User: The target is an SsgA family sporulation/cell division regulator from Streptosporangiaceae.

Target sequence: MSTNRTDQTTELGCYLPMWDEANDEFHNGWLTYRTDDPFFVRLEIEDWPLTVAAPRIVLLDGLNGRAECLSKPDRTALRVQPSSDGAYVLLGITQGDLLLAVFRTPADVLARHLVGMHELVPEQEEMTWIDWDTVIASLMQA

Starting nanobody, numbered sequentially: QVQLVESGGGLVQAEGSLRLSCLVSGDITLNFRLGWYRQAPGKQREFVARISYKGRTKYADSVRGRFTISKDNSKKTLYLQMGSLQPEDTAVYYCRLNIVDSYWGQGTQVTVSS

In silico complex, binder last:
């Protein structure tokens, strides 16, 4: 009997319309959620050099207030908070003390995507989706 | 602390060419949107060219076809290759890093004699 749910691995890809606040430019964005990496969501932004990985909980908390996480590389952080009217979520990307960009995306779109991710992997069930045997094997190859 | 330092300006005859450089230094490892602006005596600072993170370019109509913007991410350097220079291209040329707070260099003088 398997204690892991990795035989049911699924990837959910989701579109986000994003607006660059500083440059008044529209960007296509994409969220990727994998059930074999159930705590994290990956954000890609058109014409941005790096994929931003964020804990799922940081995106959820950012719908309701300020939340922040470190990301890679090089002291990058993601700040997430609702706009003043609540219609949008502001995604700020920093490196050290520099605010590199602020993207605005509709809050209801982000929320619906997060609901979909939680339907795949309910909160507090994330650990049952990790293939611990594979993770341990990868660490032992170092 | 981000600093931008322009170089490569000078005196050149009409129809000549110059290559400007802008070194971006400081605690920043990602090259971001970078651009060139210029200011002629008695005029407002104007856009010349910009390049995005992944190399998409935009030019002012007055320089299209004559100027080429490029960058070298490994050297943190922005370039402006200026060809077919005319006296009206005479200006101080400024490098700009366009993040939420804009950063500007000190400028480099380009003078095109007739």
């Amino acid at each position: 009997m398997s204690t892991n749910r990795t035989d049911q691995t699924t990837e959910l890809g989701c579109y986000l319309p994003m607006w660059d606040e500083a440059n008044d430019e529209f960007h296509n964005g994409w969220l990727t959620y994998r059930t074999d990496d159930p705590f994290f969501v990956r954000l890609e932004i058109e014409d941005w050099p790096l994929t931003v990985a964020a804990p799922r909980i940081v995106l959820l908390d950012g719908l309701n207030g300020r939340a922040e996480c470190l990301s890679k590389p090089d002291r990058t952080a993601l700040r997430v908070q609702p706009s003043s009217d609540g219609a949008y979520v502001l995604l700020g990307i920093t490196q050290g003390d520099l605010l590199l960009a602020v993207f605005r995306t509709p809050a209801d779109v982000l929320a619906r995507h997060l609901v979909g991710m939680h339907e795949l992997v309910p909160e507090q069930e994330e650990m049952t989706w990790i293939d611990w045997d594979t993770v341990i094997a990868s660490l032992m190859q170092a | 602390q981000v600093q931008l330092v322009e170089s490569g300006g000078g005196l050149v005859q009409a129809e000549g060419s110059l290559r400007l450089s802008c070194l971006v230094s400081g605690d920043i490892t990602l090259n971001f949107r970078l651009g060139w602006y210029r200011q002629a005596p008695g005029k407002q600072r104007e856009f010349v060219a910009r390049i995005s993170y992944k190399g998409r370019t935009k030019y002012a109509d007055s320089v299209r076809g004559r100027f080429t913007i490029s960058k070298d991410n490994s050297k943190k350097t922005l370039y402006l290759q200026m060809g077919s220079l005319q006296p009206e291209d005479t200006a101080v040329y400024y490098c700009r890093l366009n993040i939420v707070d804009s950063y500007w260099g000190q400028g480099t003088q380009v003078t095109v004699s007739s």

Model: All structures and binding outcomes here are computed, and none has been tested experimentally.

User: Do N to D at position 31 and R to K at 33 in CDR1, with N to M at 98 in CDR3, weaken binding?

Model: No, predicted binding is stronger. K33 keeps the salt bridges to target D20 and E25 but stops resting against N23. M98 now lies against N23, with a backbone hydrogen bond, while D31 grazes target P49. No edit can be credited alone, and this mutant becomes the parent.

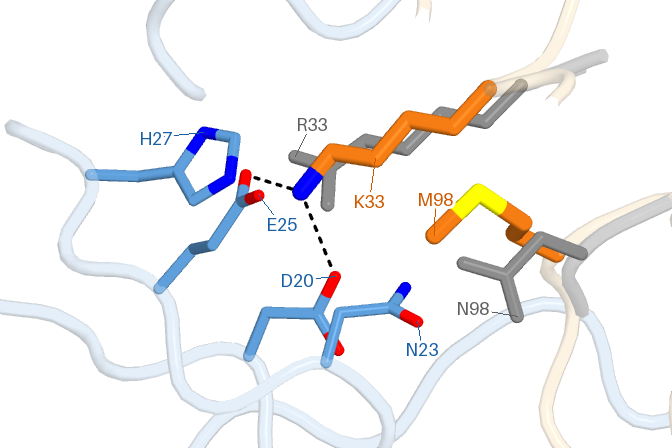
R to K at 33 and N to M at 98 near target D20, N23 and E25, with old side chains gray, new ones orange and target residues blue. Here and below, any dashes link polar atoms that lie close in one sampled model; the text goes by what most predictions agree on, which may be fewer bonds.

User: Better, worse or tie: D to M at position 31, M to W at 98 and I to Y at 99?

Model: Much worse, by prediction, with no reliable binding arrangement. In the parent, M98 meets target N23 and I99 fits against target L98 and L100. Two bulky rings may crowd this stretch of CDR3.

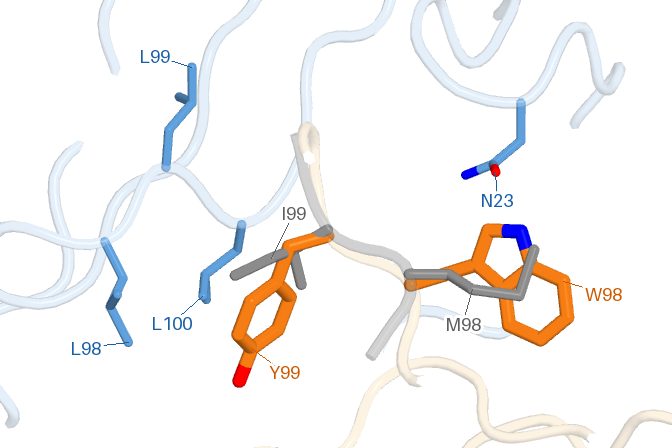
M to W at 98 and I to Y at 99, with target N23, L98 and L100.

User: Estimate the effect of F to S at position 32, V to T at 100 and Y to W at 103.

Model: They likely impair binding severely, and the complex cannot be modelled confidently. The parent's F32 touches target W48 and L100, V100 pairs with target L99 backbone to backbone, and Y103 covers target L98. Making nonpolar contacts polar is a plausible cause.

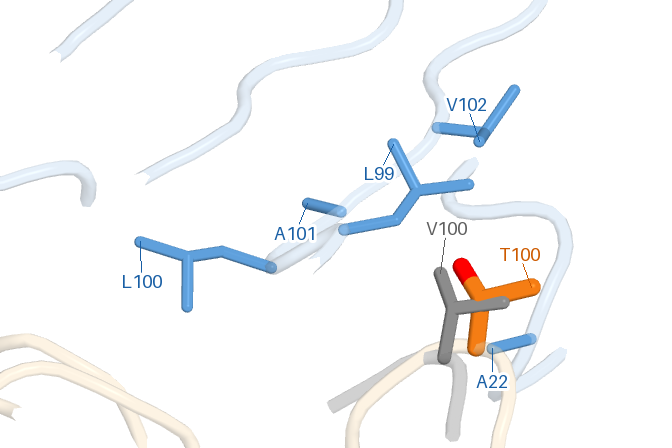
V to T at 100, beside target L99 and A101.

User: Does binding survive K to R at position 54 in CDR2, M to A at 98 and V to A at 100 intact?

Model: No, it is predicted to weaken. R54 loses the backbone hydrogen bond to target D47, and A98 loses the packing against target N23. CDR3 gains backbone bonds to target A22, L99 and L100, apparently without compensating.

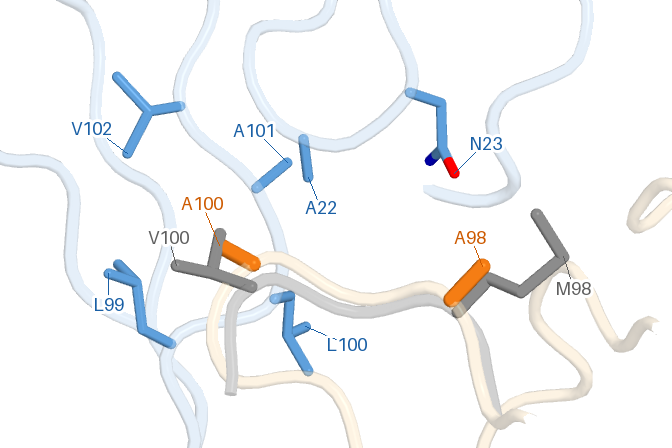
M to A at 98 and V to A at 100, near target N23, L99 and A101.

User: Do R to M at position 96, M to Y at 98 and I to Y at 99 make a weaker binder?

Model: Yes, far weaker in the prediction, which finds no dependable placement. The parent's R96 only brushes target N23. Rings at both 98 and 99 again accompany a collapse, suggesting limited room, though other edits confound both cases.

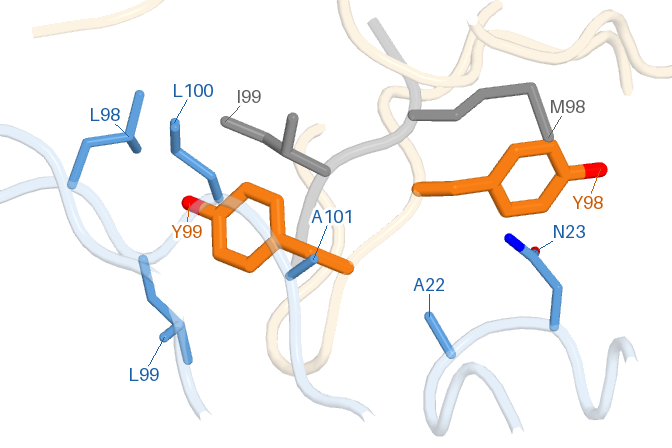
M to Y at 98 and I to Y at 99, with target N23, L98 and L100.

User: How would you tag T to S at position 29, K to R at 54 and M to L at 98?

Model: Worse, as modelled. S29 loses threonine's hydrogen bond to target Q95. R54 and L98 preserve their contacts with target D47 and N23, and binder F32 picks up target P49. The lost bond is the visible cost, but its share is uncertain.

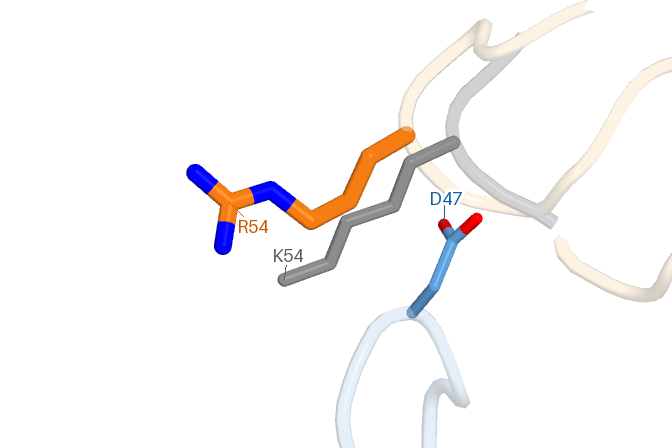
K to R at 54, beside target D47.

User: Does Y to H at position 53 improve, impair or maintain binding?

Model: It likely improves it. This CDR2 histidine touches target D47, W48 and P49, as tyrosine does. Elsewhere, F32 reaches target P49, and V100 and D101 gain backbone bonds to target L100 and L99, while T29 releases target Q95. The smaller ring may let the binder settle differently. This is the new parent.

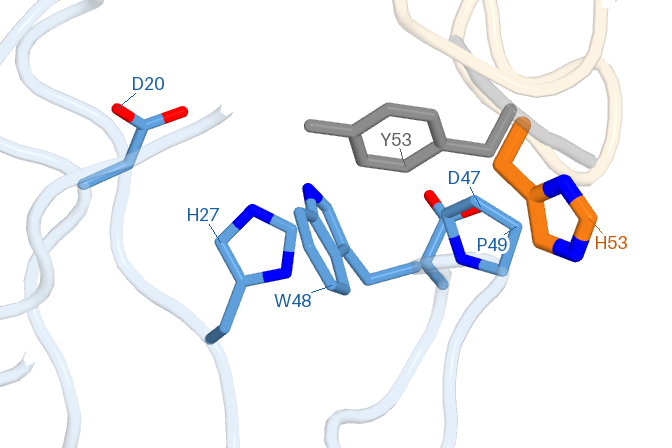
Y to H at 53, against target D47, W48 and P49.

User: Does binding hold up with R to W at position 96 and D to G at 101?

Model: No, predicted binding drops sharply, leaving no trustworthy complex. The parent's R96 skims target A22 and N23, while D101 bonds to the backbone of target L99. Glycine may loosen that pairing, or tryptophan may not fit.

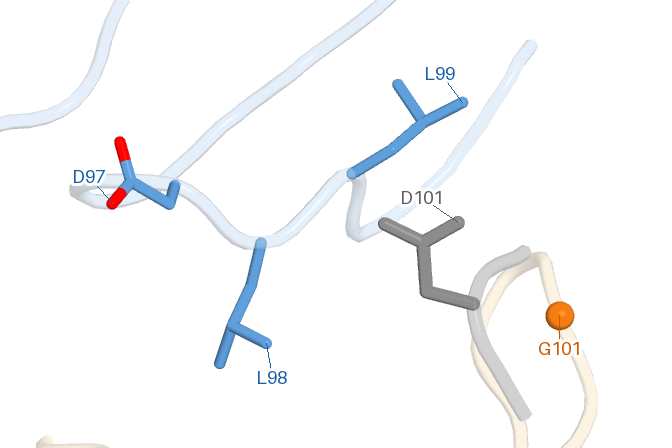
D to G at 101, near target L98 and L99.

User: Does S to D at position 52 weaken the binder?

Model: Yes, the predicted loss is large. Serine hydrogen-bonds to target D47, whereas aspartate makes no lasting contact, probably because the like charges repel. H53 and R56 gain contacts with D47, but binder K33 loses its links to target D20 and H27.

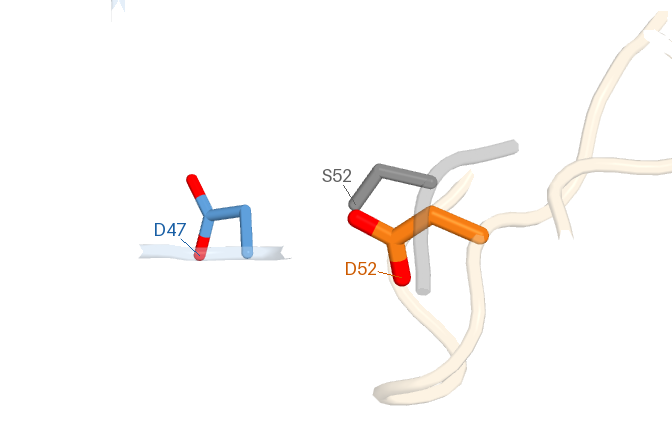
S to D at 52, beside target D47.

User: Better, worse or tie for R to K at position 56 and D to L at 101?

Model: Far worse in the model, with no credible docking. R56 in CDR2 has only marginal contact with target D47, so suspicion falls on D101, whose polar bonding to target L99 leucine cannot fully reproduce.

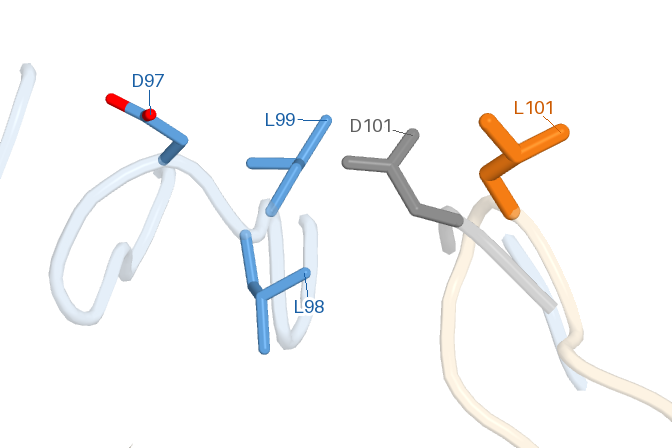
D to L at 101, near target L98 and L99.

User: What is your estimate for D to E at position 27, R to K at 56 and K to M at 58?

Model: They likely impair binding. E27 forms a salt bridge with target R75, and K56 still grazes target D47. However, M58 gives up a faint contact with target E25, and K33 loses target D20 and H27, which may outweigh the new bridge.

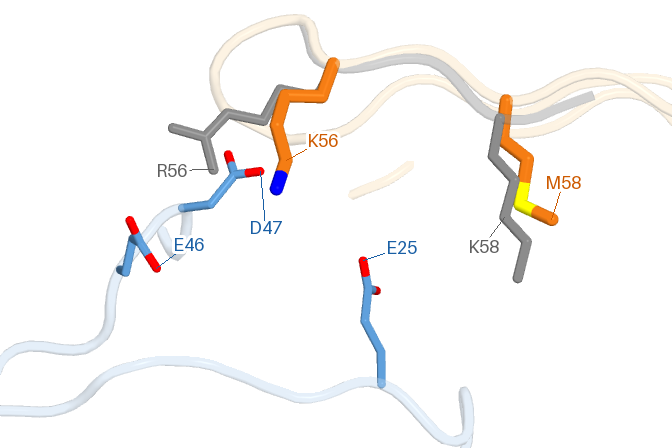
R to K at 56 and K to M at 58, near target E25 and D47.

User: Does binding survive I to F at position 28 and F to L at 32?

Model: Yes, and it is predicted to improve. F28 turns a glancing contact with target L98 into real packing, while L32 keeps target W48 and L100 but leaves P49. Binder V2 joins in at L98 and T29 regains target Q95, although the extra backbone bonds from V100 and D101 disappear. CDR1 may fit the nonpolar surface better, and this mutant becomes the parent.

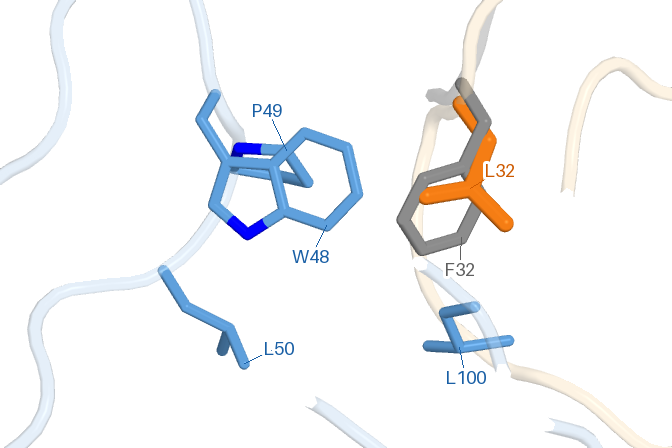
F to L at 32, among target W48, P49 and L100.

User: Is the binder weaker with H to Y at position 53 and V to A at 100?

Model: Yes, much weaker by prediction. Y53 keeps histidine's partners, and A100 even adds a backbone bond to target L100, but L32 loses target W48 and K33 loses target H27. The contacts at the edited sites don't explain the drop, though it fits the earlier preference for histidine.

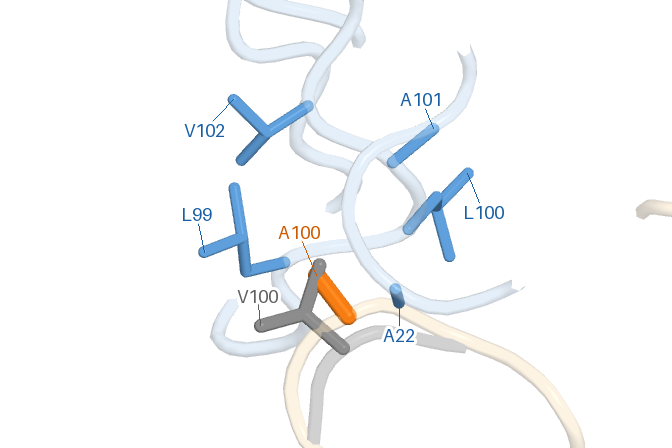
V to A at 100, beside target L99, L100 and A101.

User: Which tag suits D to E at position 27 with L to D at 30?

Model: Worse, by a wide predicted margin. In this parent D27 already forms a salt bridge with target R75, which E27 hardly reaches. D30 gains a hydrogen bond to target Q95 but loses target L100, and puts a charge against nonpolar P49 and L50, which is probably costly.

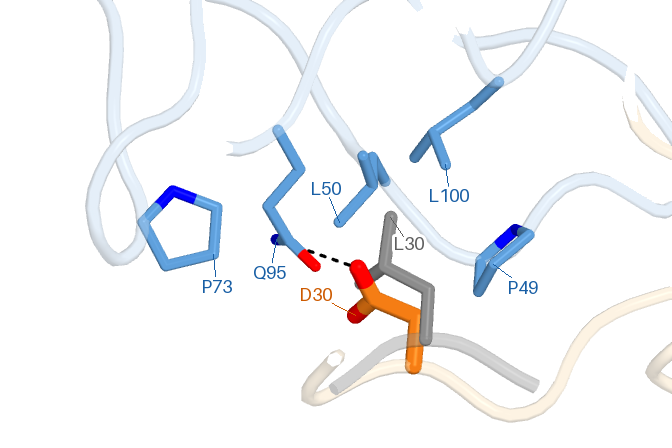
L to D at 30, near target P49, L50, Q95 and L100.

User: Would Y to D at position 103 improve, impair or maintain binding?

Model: It likely impairs it greatly. Tyrosine lies against target L98, while aspartate finds no stable partner, and binder F28 loses L98 too. D101 regains contact with target L99, but a short, charged side chain seems a poor substitute for the ring.

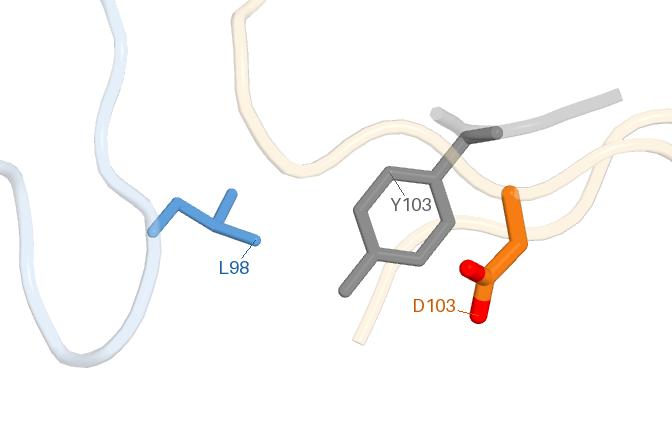
Y to D at 103, beside target L98.

User: Does binding stay intact with K to R at position 33 and R to H at 50?

Model: No, it is predicted to weaken greatly. R33 keeps target E25 but trades D20 and H27 for D47. In CDR2, the shorter, mostly neutral H50 loses arginine's salt bridge to E25. This acidic patch probably gets less positive charge than it needs.

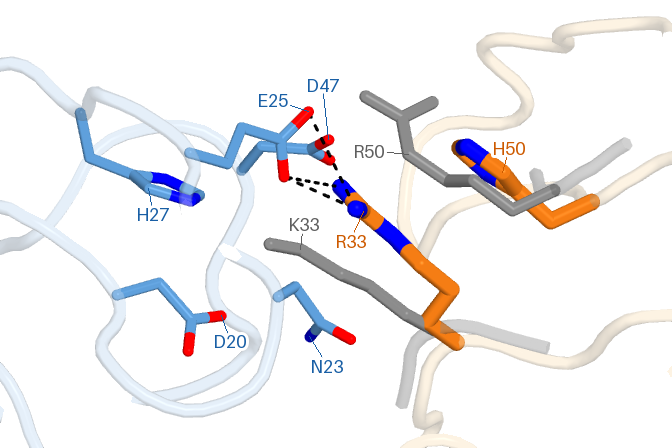
K to R at 33 and R to H at 50, near target D20, E25, H27 and D47.

User: Which design is best overall, and what does this target want?

Model: The best is the current parent, carrying F28, D31, L32, K33, H53 and M98. Its modelled interface is confident, and its predicted binding is far better than the starting design's.

Final sequence: QVQLVESGGGLVQAEGSLRLSCLVSGDFTLDLKLGWYRQAPGKQREFVARISHKGRTKYADSVRGRFTISKDNSKKTLYLQMGSLQPEDTAVYYCRLMIVDSYWGQGTQVTVSS

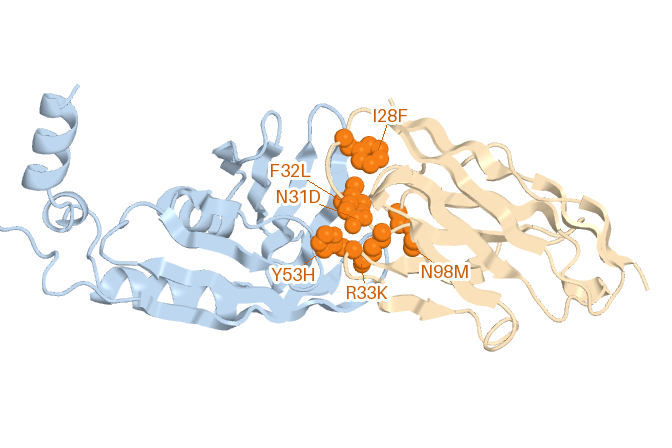
The final complex, with the target pale blue, the binder pale orange and changed side chains as orange spheres.

The predictions favor nonpolar cover for target L98, L100, W48 and L50, supplied by binder V2, F28, L30, L32, I99 and Y103. They favor positive K33 and R50 at the acidic D20 and E25 patch, and small, neutral S52 with H53 beside target D47. Binder V100 pairs with the target strand at L99, M98 meets target N23, and T29 and D27 provide polar links to target Q95 and R75.

The clearest things to avoid are aspartates at binder positions 52 and 103, each tested alone. Combined edits also argue, less firmly, against a charge at 30, paired rings at 98 and 99, alanine at 100, histidine at 50, and replacing D101.